The target is a bacterial phage tail assembly protein.

Target sequence: MANLSFNFNKIKRTYFNVTLKDGSVLQVKMPTKNTFGKVQALNRLQQDENADVGDVIDTMAGVMADCLSNNLNGIKVNAEQIADDYDIEEMTAFIAEYYEKFVGGIQNNPN

Starting nanobody, numbered sequentially along its chain: EVQLVESGGGLVQAGGSLRLSCAASGFSVSKQVIYWYRQAPGKEREWVAAINGGGNAAYADSVKGRFTISRDNSKNTVYLQMNSLKPEDTAVYYCNVLLLPSPDDMDTYWGQGTQVTVSS

Here is the predicted structure of the unmutated complex.
């Protein structure tokens, strides 16, 4: 009977290929604790009756930039670049798709 | 179930006014930012206005001074008052929310839209 083992170096990794508006492709990695925490902060800011709507929108740009900067390509994406190049609809769509790909995909594809 | 339903669209002459409603169910508008967008035929959809639970609002430059976004929390409804309407305001108007309650339920939600047609 063979011994049971677990090898962290053989864990299946999921990557999200993101095509930016300039046509470049980033291999985006699994969310970090920091990235997940920034989504929670965005949600709290959306619920804050005293917040400026502009700050909510700027937070979306920061969340998207952080997610994109967590990549295999070694590329840093700045929040200002996202805010300049992407509109609110594109940022909300990306944030939603990012979580679907990483959270929903893991739960639905346990391999 | 999260739903958004727009209403109040119609045909109006240039210089006229219309009030759109976005009735929400499955979440409280008092706890979220609600967005209005519009899409004219053959054009990309564009952001128009947004409002948070406290009534703080932001507007696209093209509608500032003419459009006012507001809300009635007792009806769970957001409004877009459109004044001094121009033919270039002709579009389907959509409301939208991004809900981030948990990783498993994260998504954007759209209404089906309401047509606004401004005749010259």
């Amino acid at each position: 009977m063979a011994n049971l083992s677990f090898n962290f170096n053989k864990i299946k990794r999921t990557y999200f290929n993101v095509t930016l508006k300039d046509g470049s492709v980033l291999q985006v990695k699994m969310p970090t604790k920091n990235t997940f925490g920034k989504v929670q902060a965005l949600n709290r800011l959306q619920q804050d009756e005293n917040a400026d709507v502009g700050d909510v929108i700027d937070t979306m740009a920061g969340v998207m930039a952080d997610c994109l900067s967590n990549n295999l390509n070694g590329i840093k994406v700045n929040a200002e670049q996202i805010a300049d190049d992407y509109d609110i609809e594109e940022m909300t769509a990306f944030i939603a798709e990012y979580y679907e790909k990483f959270v929903g995909g893991i739960q639905n594809n346990p391999n | 179930e999260v739903q958004l339903v727009e209403s109040g669209g119609g045909l109006v002459q240039a210089g006229g006014s219309l009030r759109l409603s976005c009735a929400a169910s499955g979440f409280s508008v008092s706890k979220q930012v609600i967005y209005w967008y519009r899409q004219a035929p053959g054009k990309e959809r564009e952001w128009v206005a947004a409002i948070n639970g406290g009534g703080n609002a932001a507007y696209a430059d093209s509608v500032k001074g003419r459009f006012t976004i507001s809300r009635d929390n007792s009806k769970n409804t957001v409004y877009l008052q459109m004044n001094s309407l121009k033919p270039e305001d002709t579009a389907v108007y959509y409301c939208n929310v991004l809900l981030l309650p948990s990783p498993d339920d994260m998504d954007t939600y759209w209404g089906q839209g309401t047509q606004v047609t401004v005749s010259s």

All structures and binding outcomes described here come from prediction, and none has been measured.

## Mutant 1

The combination A50R, G54N and N56E ranks far lower than the starting design, and no reliable complex is predicted. In the binder's CDR2, Ala50 and Gly54 originally graze the target, while Asn56 rests against target Asp52 and Val53 and hydrogen-bonds to the Val53 backbone. Longer, charged side chains may fit poorly here, although their effects cannot be separated.

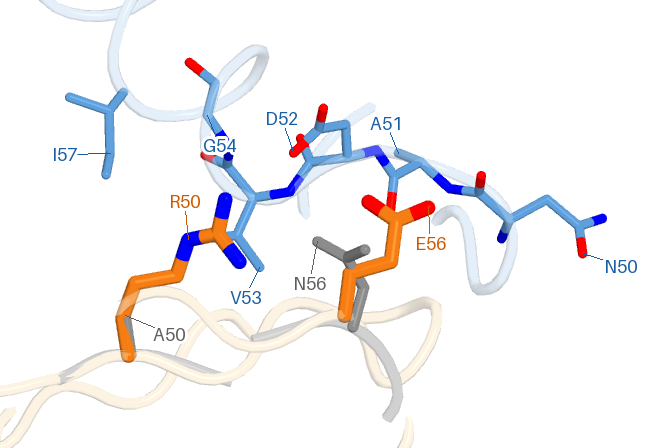
N56E and A50R laid onto the earlier pose near target Asp52 and Val53, with old side chains gray, new ones orange and target residues blue. Dashes in these pictures mark polar contacts in a single prediction; the description keeps to bonds found in a majority of the models.

## Mutant 2

With L100P, P103D and M106F in CDR3, the nanobody is predicted to bind far more weakly. Its Leu100 and Met106 originally cover target Val39, Asn43 and Tyr99, whereas the mutant has no dependable placement. Proline may distort the binder backbone where it hydrogen-bonds to Asn43.

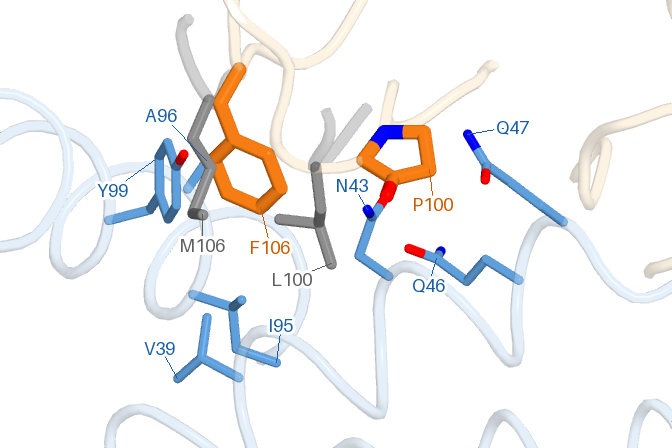
M106F and L100P beside target Val39, Asn43 and Tyr99.

## Mutant 3

Y35L, N56G and L98P together have a strongly negative predicted effect. The replaced residues all touch the target: Tyr35 at Ile88, Asn56 at Asp52 and Val53, and Leu98 at Gln46, Thr92 and Ala96. With three patches altered and no convincing complex, no single cause can be assigned.

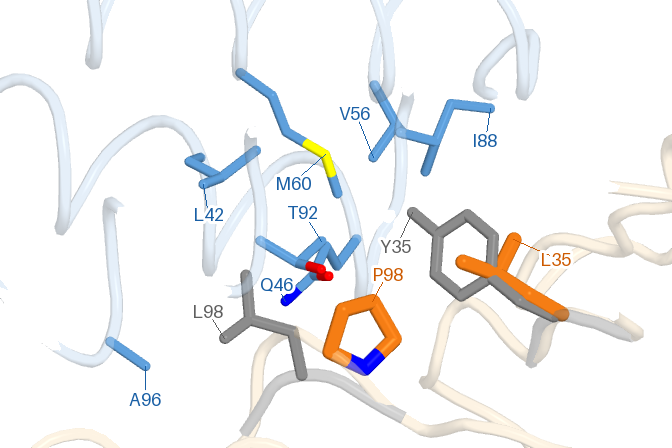
L98P and Y35L laid onto the earlier pose near target Gln46, Ile88 and Thr92.

## Mutant 4

The mutant carrying V33I, D105S and D107K is predicted to bind much more tightly and becomes the incumbent. Binder Ile33 keeps valine's contact with target Gln46 and, one carbon larger, also reaches Val56. Target Glu100 gains hydrogen bonds from binder Ser105 and the Met106 backbone, with Lys107 just within reach.

Removing two aspartates near a glutamate plausibly relieves repulsion, but the added hydrophobic contact could matter too. The gain comes despite looser packing against target Thr92 and loss of the binder Leu98 backbone bond to Gln46.

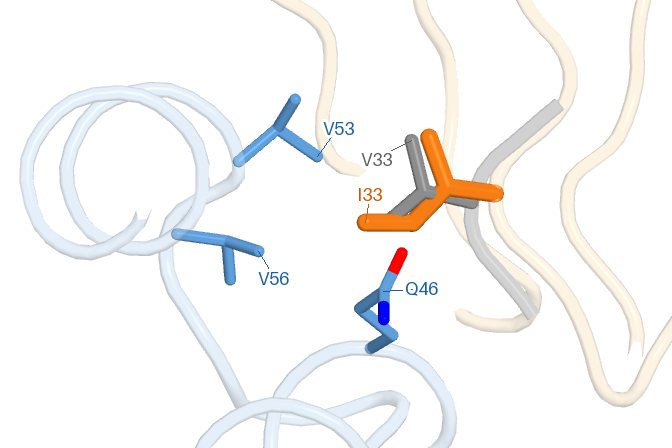
V33I beside target Gln46, Val53 and Val56.

## Mutant 5

A50K alone comes out far behind the incumbent in the prediction. Binder Ala50 only brushes target Val53, yet with lysine there the nanobody cannot be placed reliably. Together with the arginine of mutant 1, this suggests too little room for a long, charged side chain.

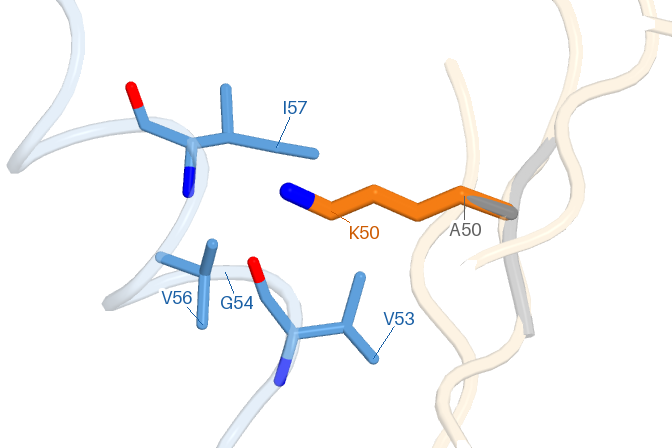
A50K laid onto the earlier pose near target Val53 and Ile57.

## Mutant 6

L98V, L100R and D104Q give what is expected to be a much weaker binder. Each new residue finds a target partner: Val98 meets Thr92, Arg100 hydrogen-bonds to Tyr99, and Gln104 lies against Gly104. However, binder Ser105 loses its bond to target Glu100 and Met106 leaves target Ile95, so the new contacts may cost the loop its overall fit.

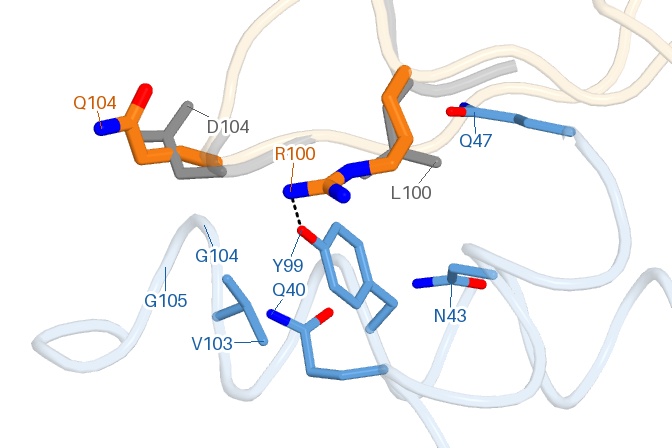
D104Q and L100R near target Asn43, Tyr99 and Gly104.

## Mutant 7

The set N56W, L98N and S105D ranks far lower, with no trustworthy complex. Tryptophan adds bulk beside target Asp52 and Val53, asparagine replaces a hydrophobic side chain near target Ala96, and aspartate restores a negative charge where serine bonds to target Glu100. Any of these could contribute.

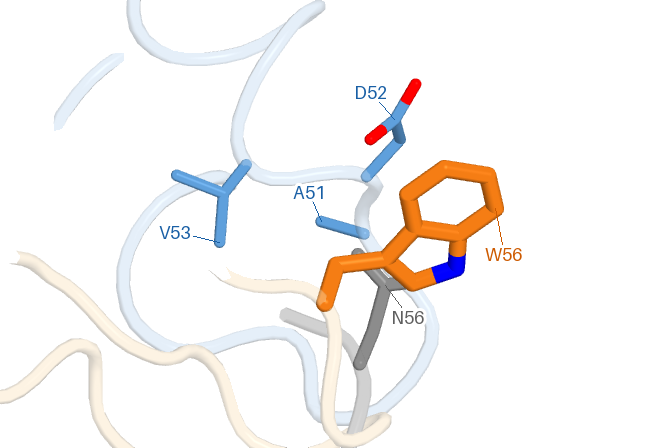
N56W beside target Ala51, Asp52 and Val53.

## Mutant 8

For N52P, G54E and L100F, the predicted effect is strongly negative, and the binding geometry is unresolved. Binder Asn52 ordinarily touches target Glu49 and Val53 and hydrogen-bonds to the Ala51 backbone, which a proline side chain cannot do. The new glutamate may also repel Glu49, while phenylalanine alters the surface facing target Asn43 and Tyr99.

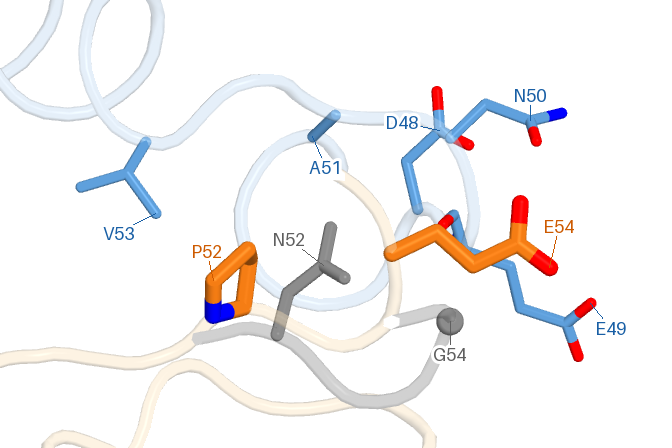
N52P and G54E near target Glu49, Ala51 and Val53.

## Mutant 9

The single substitution T108N comes out ahead in the prediction and is carried forward. Binder Thr108 scarcely reaches target Thr92, whereas Asn108 hydrogen-bonds to its backbone, and binder Leu98 regains its packing there. The amide's longer reach probably helps seat CDR3 on this helix.

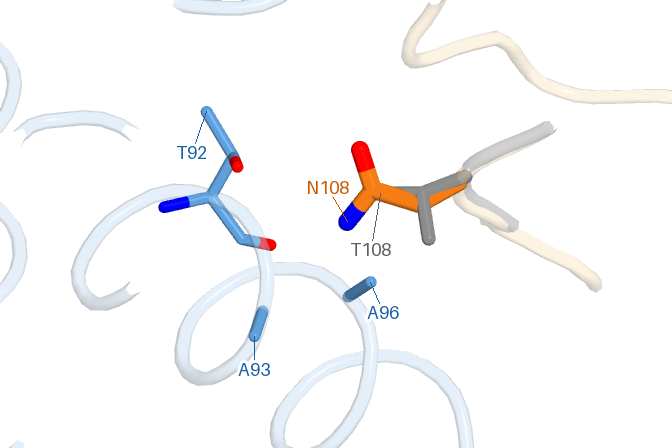
T108N beside target Thr92, Ala93 and Ala96.

## Mutant 10

With K31R, Y35S and G53R, the design is predicted to bind far more weakly and has no reliable placement. Binder Lys31 and Gly53 make only marginal contacts in the incumbent, while Tyr35 lies against target Ile88. Losing the ring is a plausible cause, though the two bulky arginines may share responsibility.

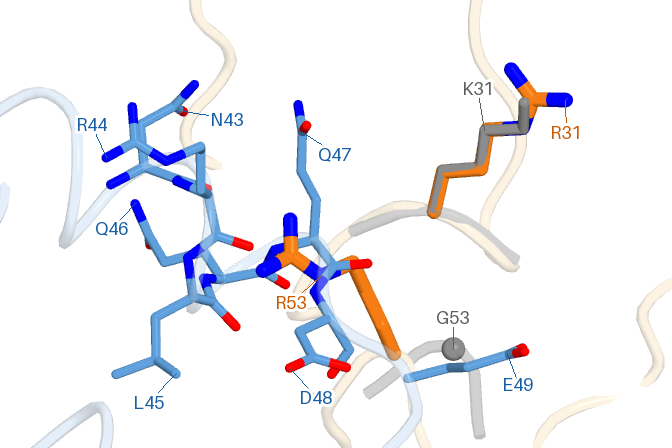
G53R and K31R laid onto the earlier pose near target Gln46, Gln47 and Glu49.

## Mutant 11

D104S, S105K and M106W together rank far lower than the incumbent. Binder Trp106 spreads across target Leu42, Asn43, Ile95 and Tyr99, and Ser104 touches target Val103 and Gln107. Yet binder positions 105 and 106 both lose their hydrogen bonds to target Glu100, which the wider packing may fail to offset.

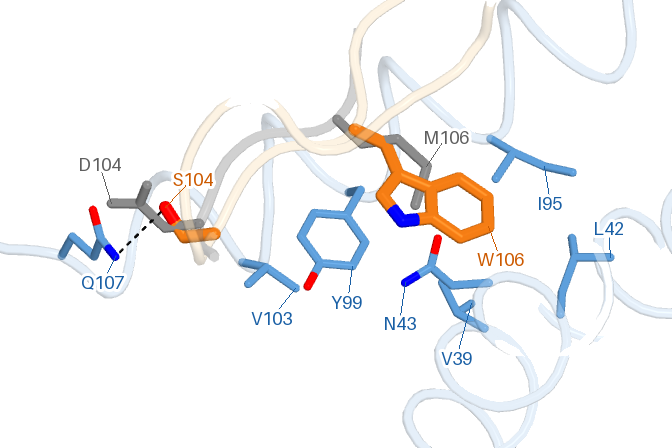
M106W and D104S among target Leu42, Ile95, Tyr99 and Gln107.

## Mutant 12

N56Y by itself is expected to make a much weaker binder. Tyr56 rests against target Asn50, abandoning asparagine's contacts with Asp52 and Val53, including the backbone hydrogen bond. Binder Asn52 gains a bond to the target Glu49 backbone, but the ring appears too large for the original site, consistent with the tryptophan of mutant 7.

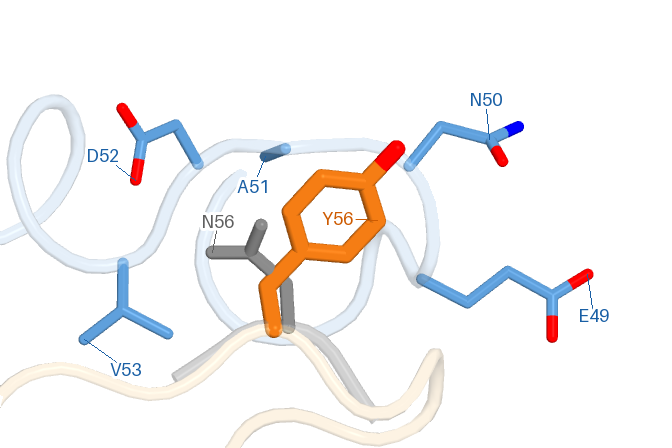
N56Y near target Asn50, Asp52 and Val53.

## Mutant 13

The combination N56S, A58K and L100S ranks higher and becomes the incumbent. Binder Ser56 preserves the bond to the target Val53 backbone and adds one to Asp52, while position 58 shifts its contact from target Val53 to Gly54.

In CDR3, Ser100 largely withdraws from target Asn43 and Tyr99, and Met106 leaves target Ile95 and Ala96, the latter now covered by binder Leu98. Better polar pairing in CDR2 may outweigh these losses, but no substitution is tested alone.

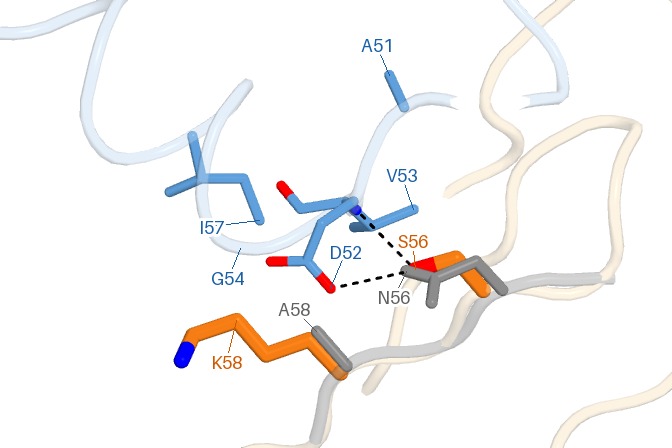
N56S and A58K beside target Asp52, Val53 and Gly54.

## Mutant 14

D104N leaves predicted binding about the same and is not retained. Binder Asp104 touches target Val103 and shares a backbone hydrogen bond with Gly104, whereas asparagine lies against target Gln107. The negative charge thus seems dispensable.

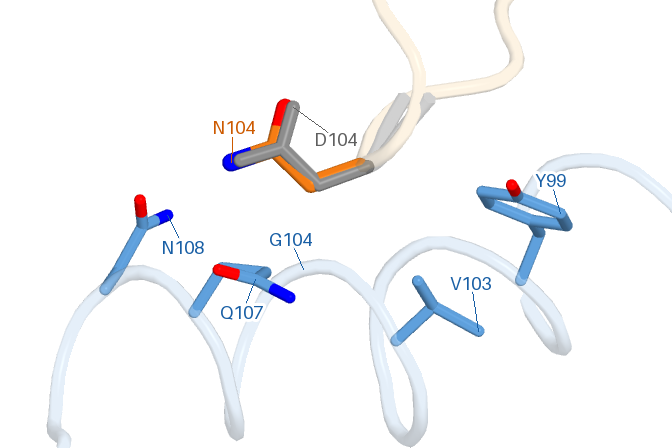
D104N near target Val103, Gly104 and Gln107.

## Mutant 15

I33V, S56N and K107D, which restore three starting residues, come out far behind in the prediction. The contacts do not explain this: binder Val33 still meets target Gln46 and Val56, and Asn56 still bonds to target Asp52 and Val53. Binder residue 107 grazes target Ala96 either way, although its charge could act at a distance.

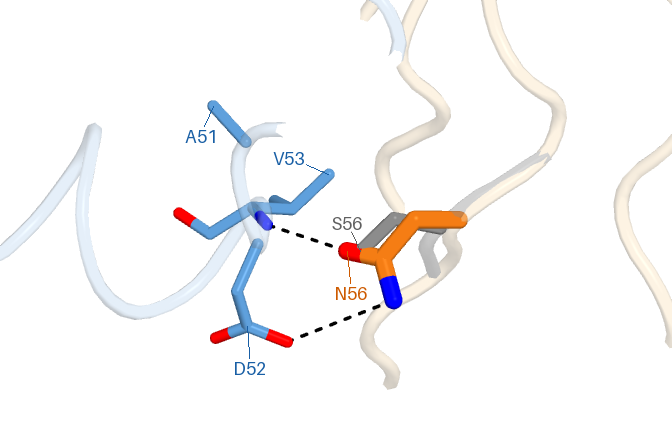
S56N beside target Ala51, Asp52 and Val53.

## Mutant 16

The predicted effect of Y35M, G53Y and P103Y is strongly negative, and no credible complex emerges. The binder loses its ring against target Ile88 and gains bulky ones near target Glu49 and Tyr99. As in mutants 3 and 10, replacing Tyr35 accompanies a large drop, but other substitutions confound the comparison.

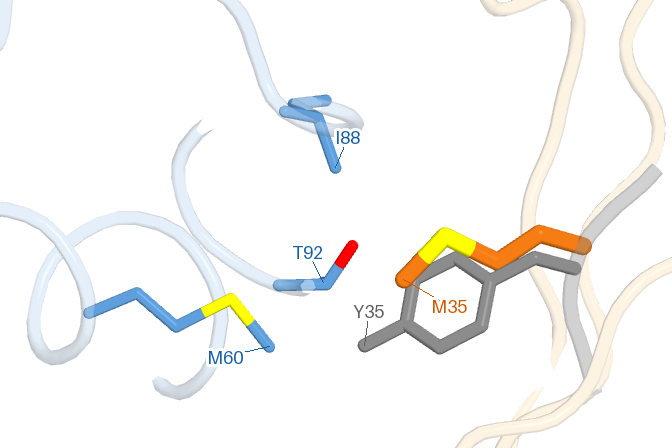
Y35M near target Met60, Ile88 and Thr92.

## Mutant 17

With L98Y alone, the nanobody is predicted to bind much more weakly. Tyr98 touches target Gln46, Thr92, Ile95 and Ala96 but lacks leucine's backbone bond to Gln46, and binder Asn108 loses both its packing and its hydrogen bond at Thr92. The larger ring seemingly gains surface at its neighbour's expense.

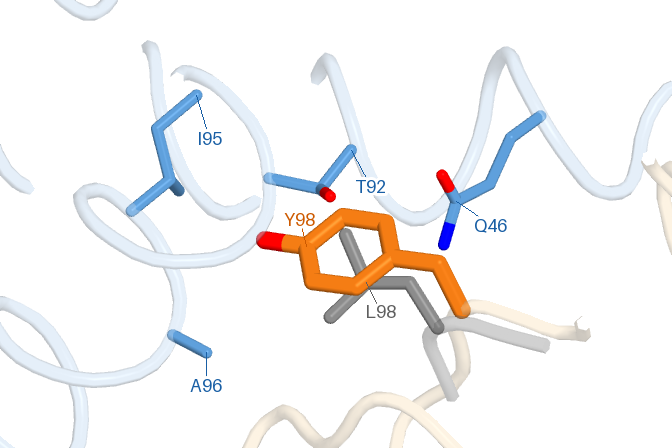
L98Y among target Gln46, Thr92, Ile95 and Ala96.

## What the predictions favor

The best design overall is mutant 13, which carries V33I, N56S, A58K, L100S, D105S, D107K and T108N. It ranks far higher than the starting nanobody, and its interface is predicted with confidence.

Final sequence: EVQLVESGGGLVQAGGSLRLSCAASGFSVSKQIIYWYRQAPGKEREWVAAINGGGSAKYADSVKGRFTISRDNSKNTVYLQMNSLKPEDTAVYYCNVLLSPSPDSMKNYWGQGTQVTVSS

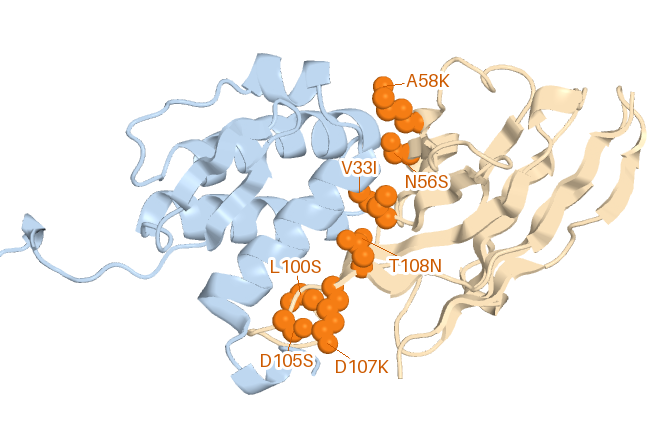
The final complex, with the target pale blue, the binder pale orange and side chains that differ from the start as orange spheres.

The predictions favor a binder that holds target Ile88 with aromatic Tyr35 and Trp47, and surrounds target Glu89 with Tyr37, Trp110 and a salt bridge from Arg45. Of these, only Tyr35 is varied, so the others' roles rest on the modelled structure. Along the target stretch from Asp48 to Val56, the favored binder offers compact hydrogen-bonding residues at 52 and 56, hydrophobic isoleucine at 33, a small residue at 50 and lysine at 58.

In CDR3, the predictions prefer leucine at 98 and asparagine at 108 against target Thr92, with Met106 against target Asn43 and Tyr99. Serine at 100 and either aspartate or asparagine at 104 are tolerated. The clearest things to avoid are a long, charged side chain at 50 and aromatic bulk at 56 or 98. Less certainly, the predictions also disfavor replacing Tyr35 or returning acidic residues to 105 and 107.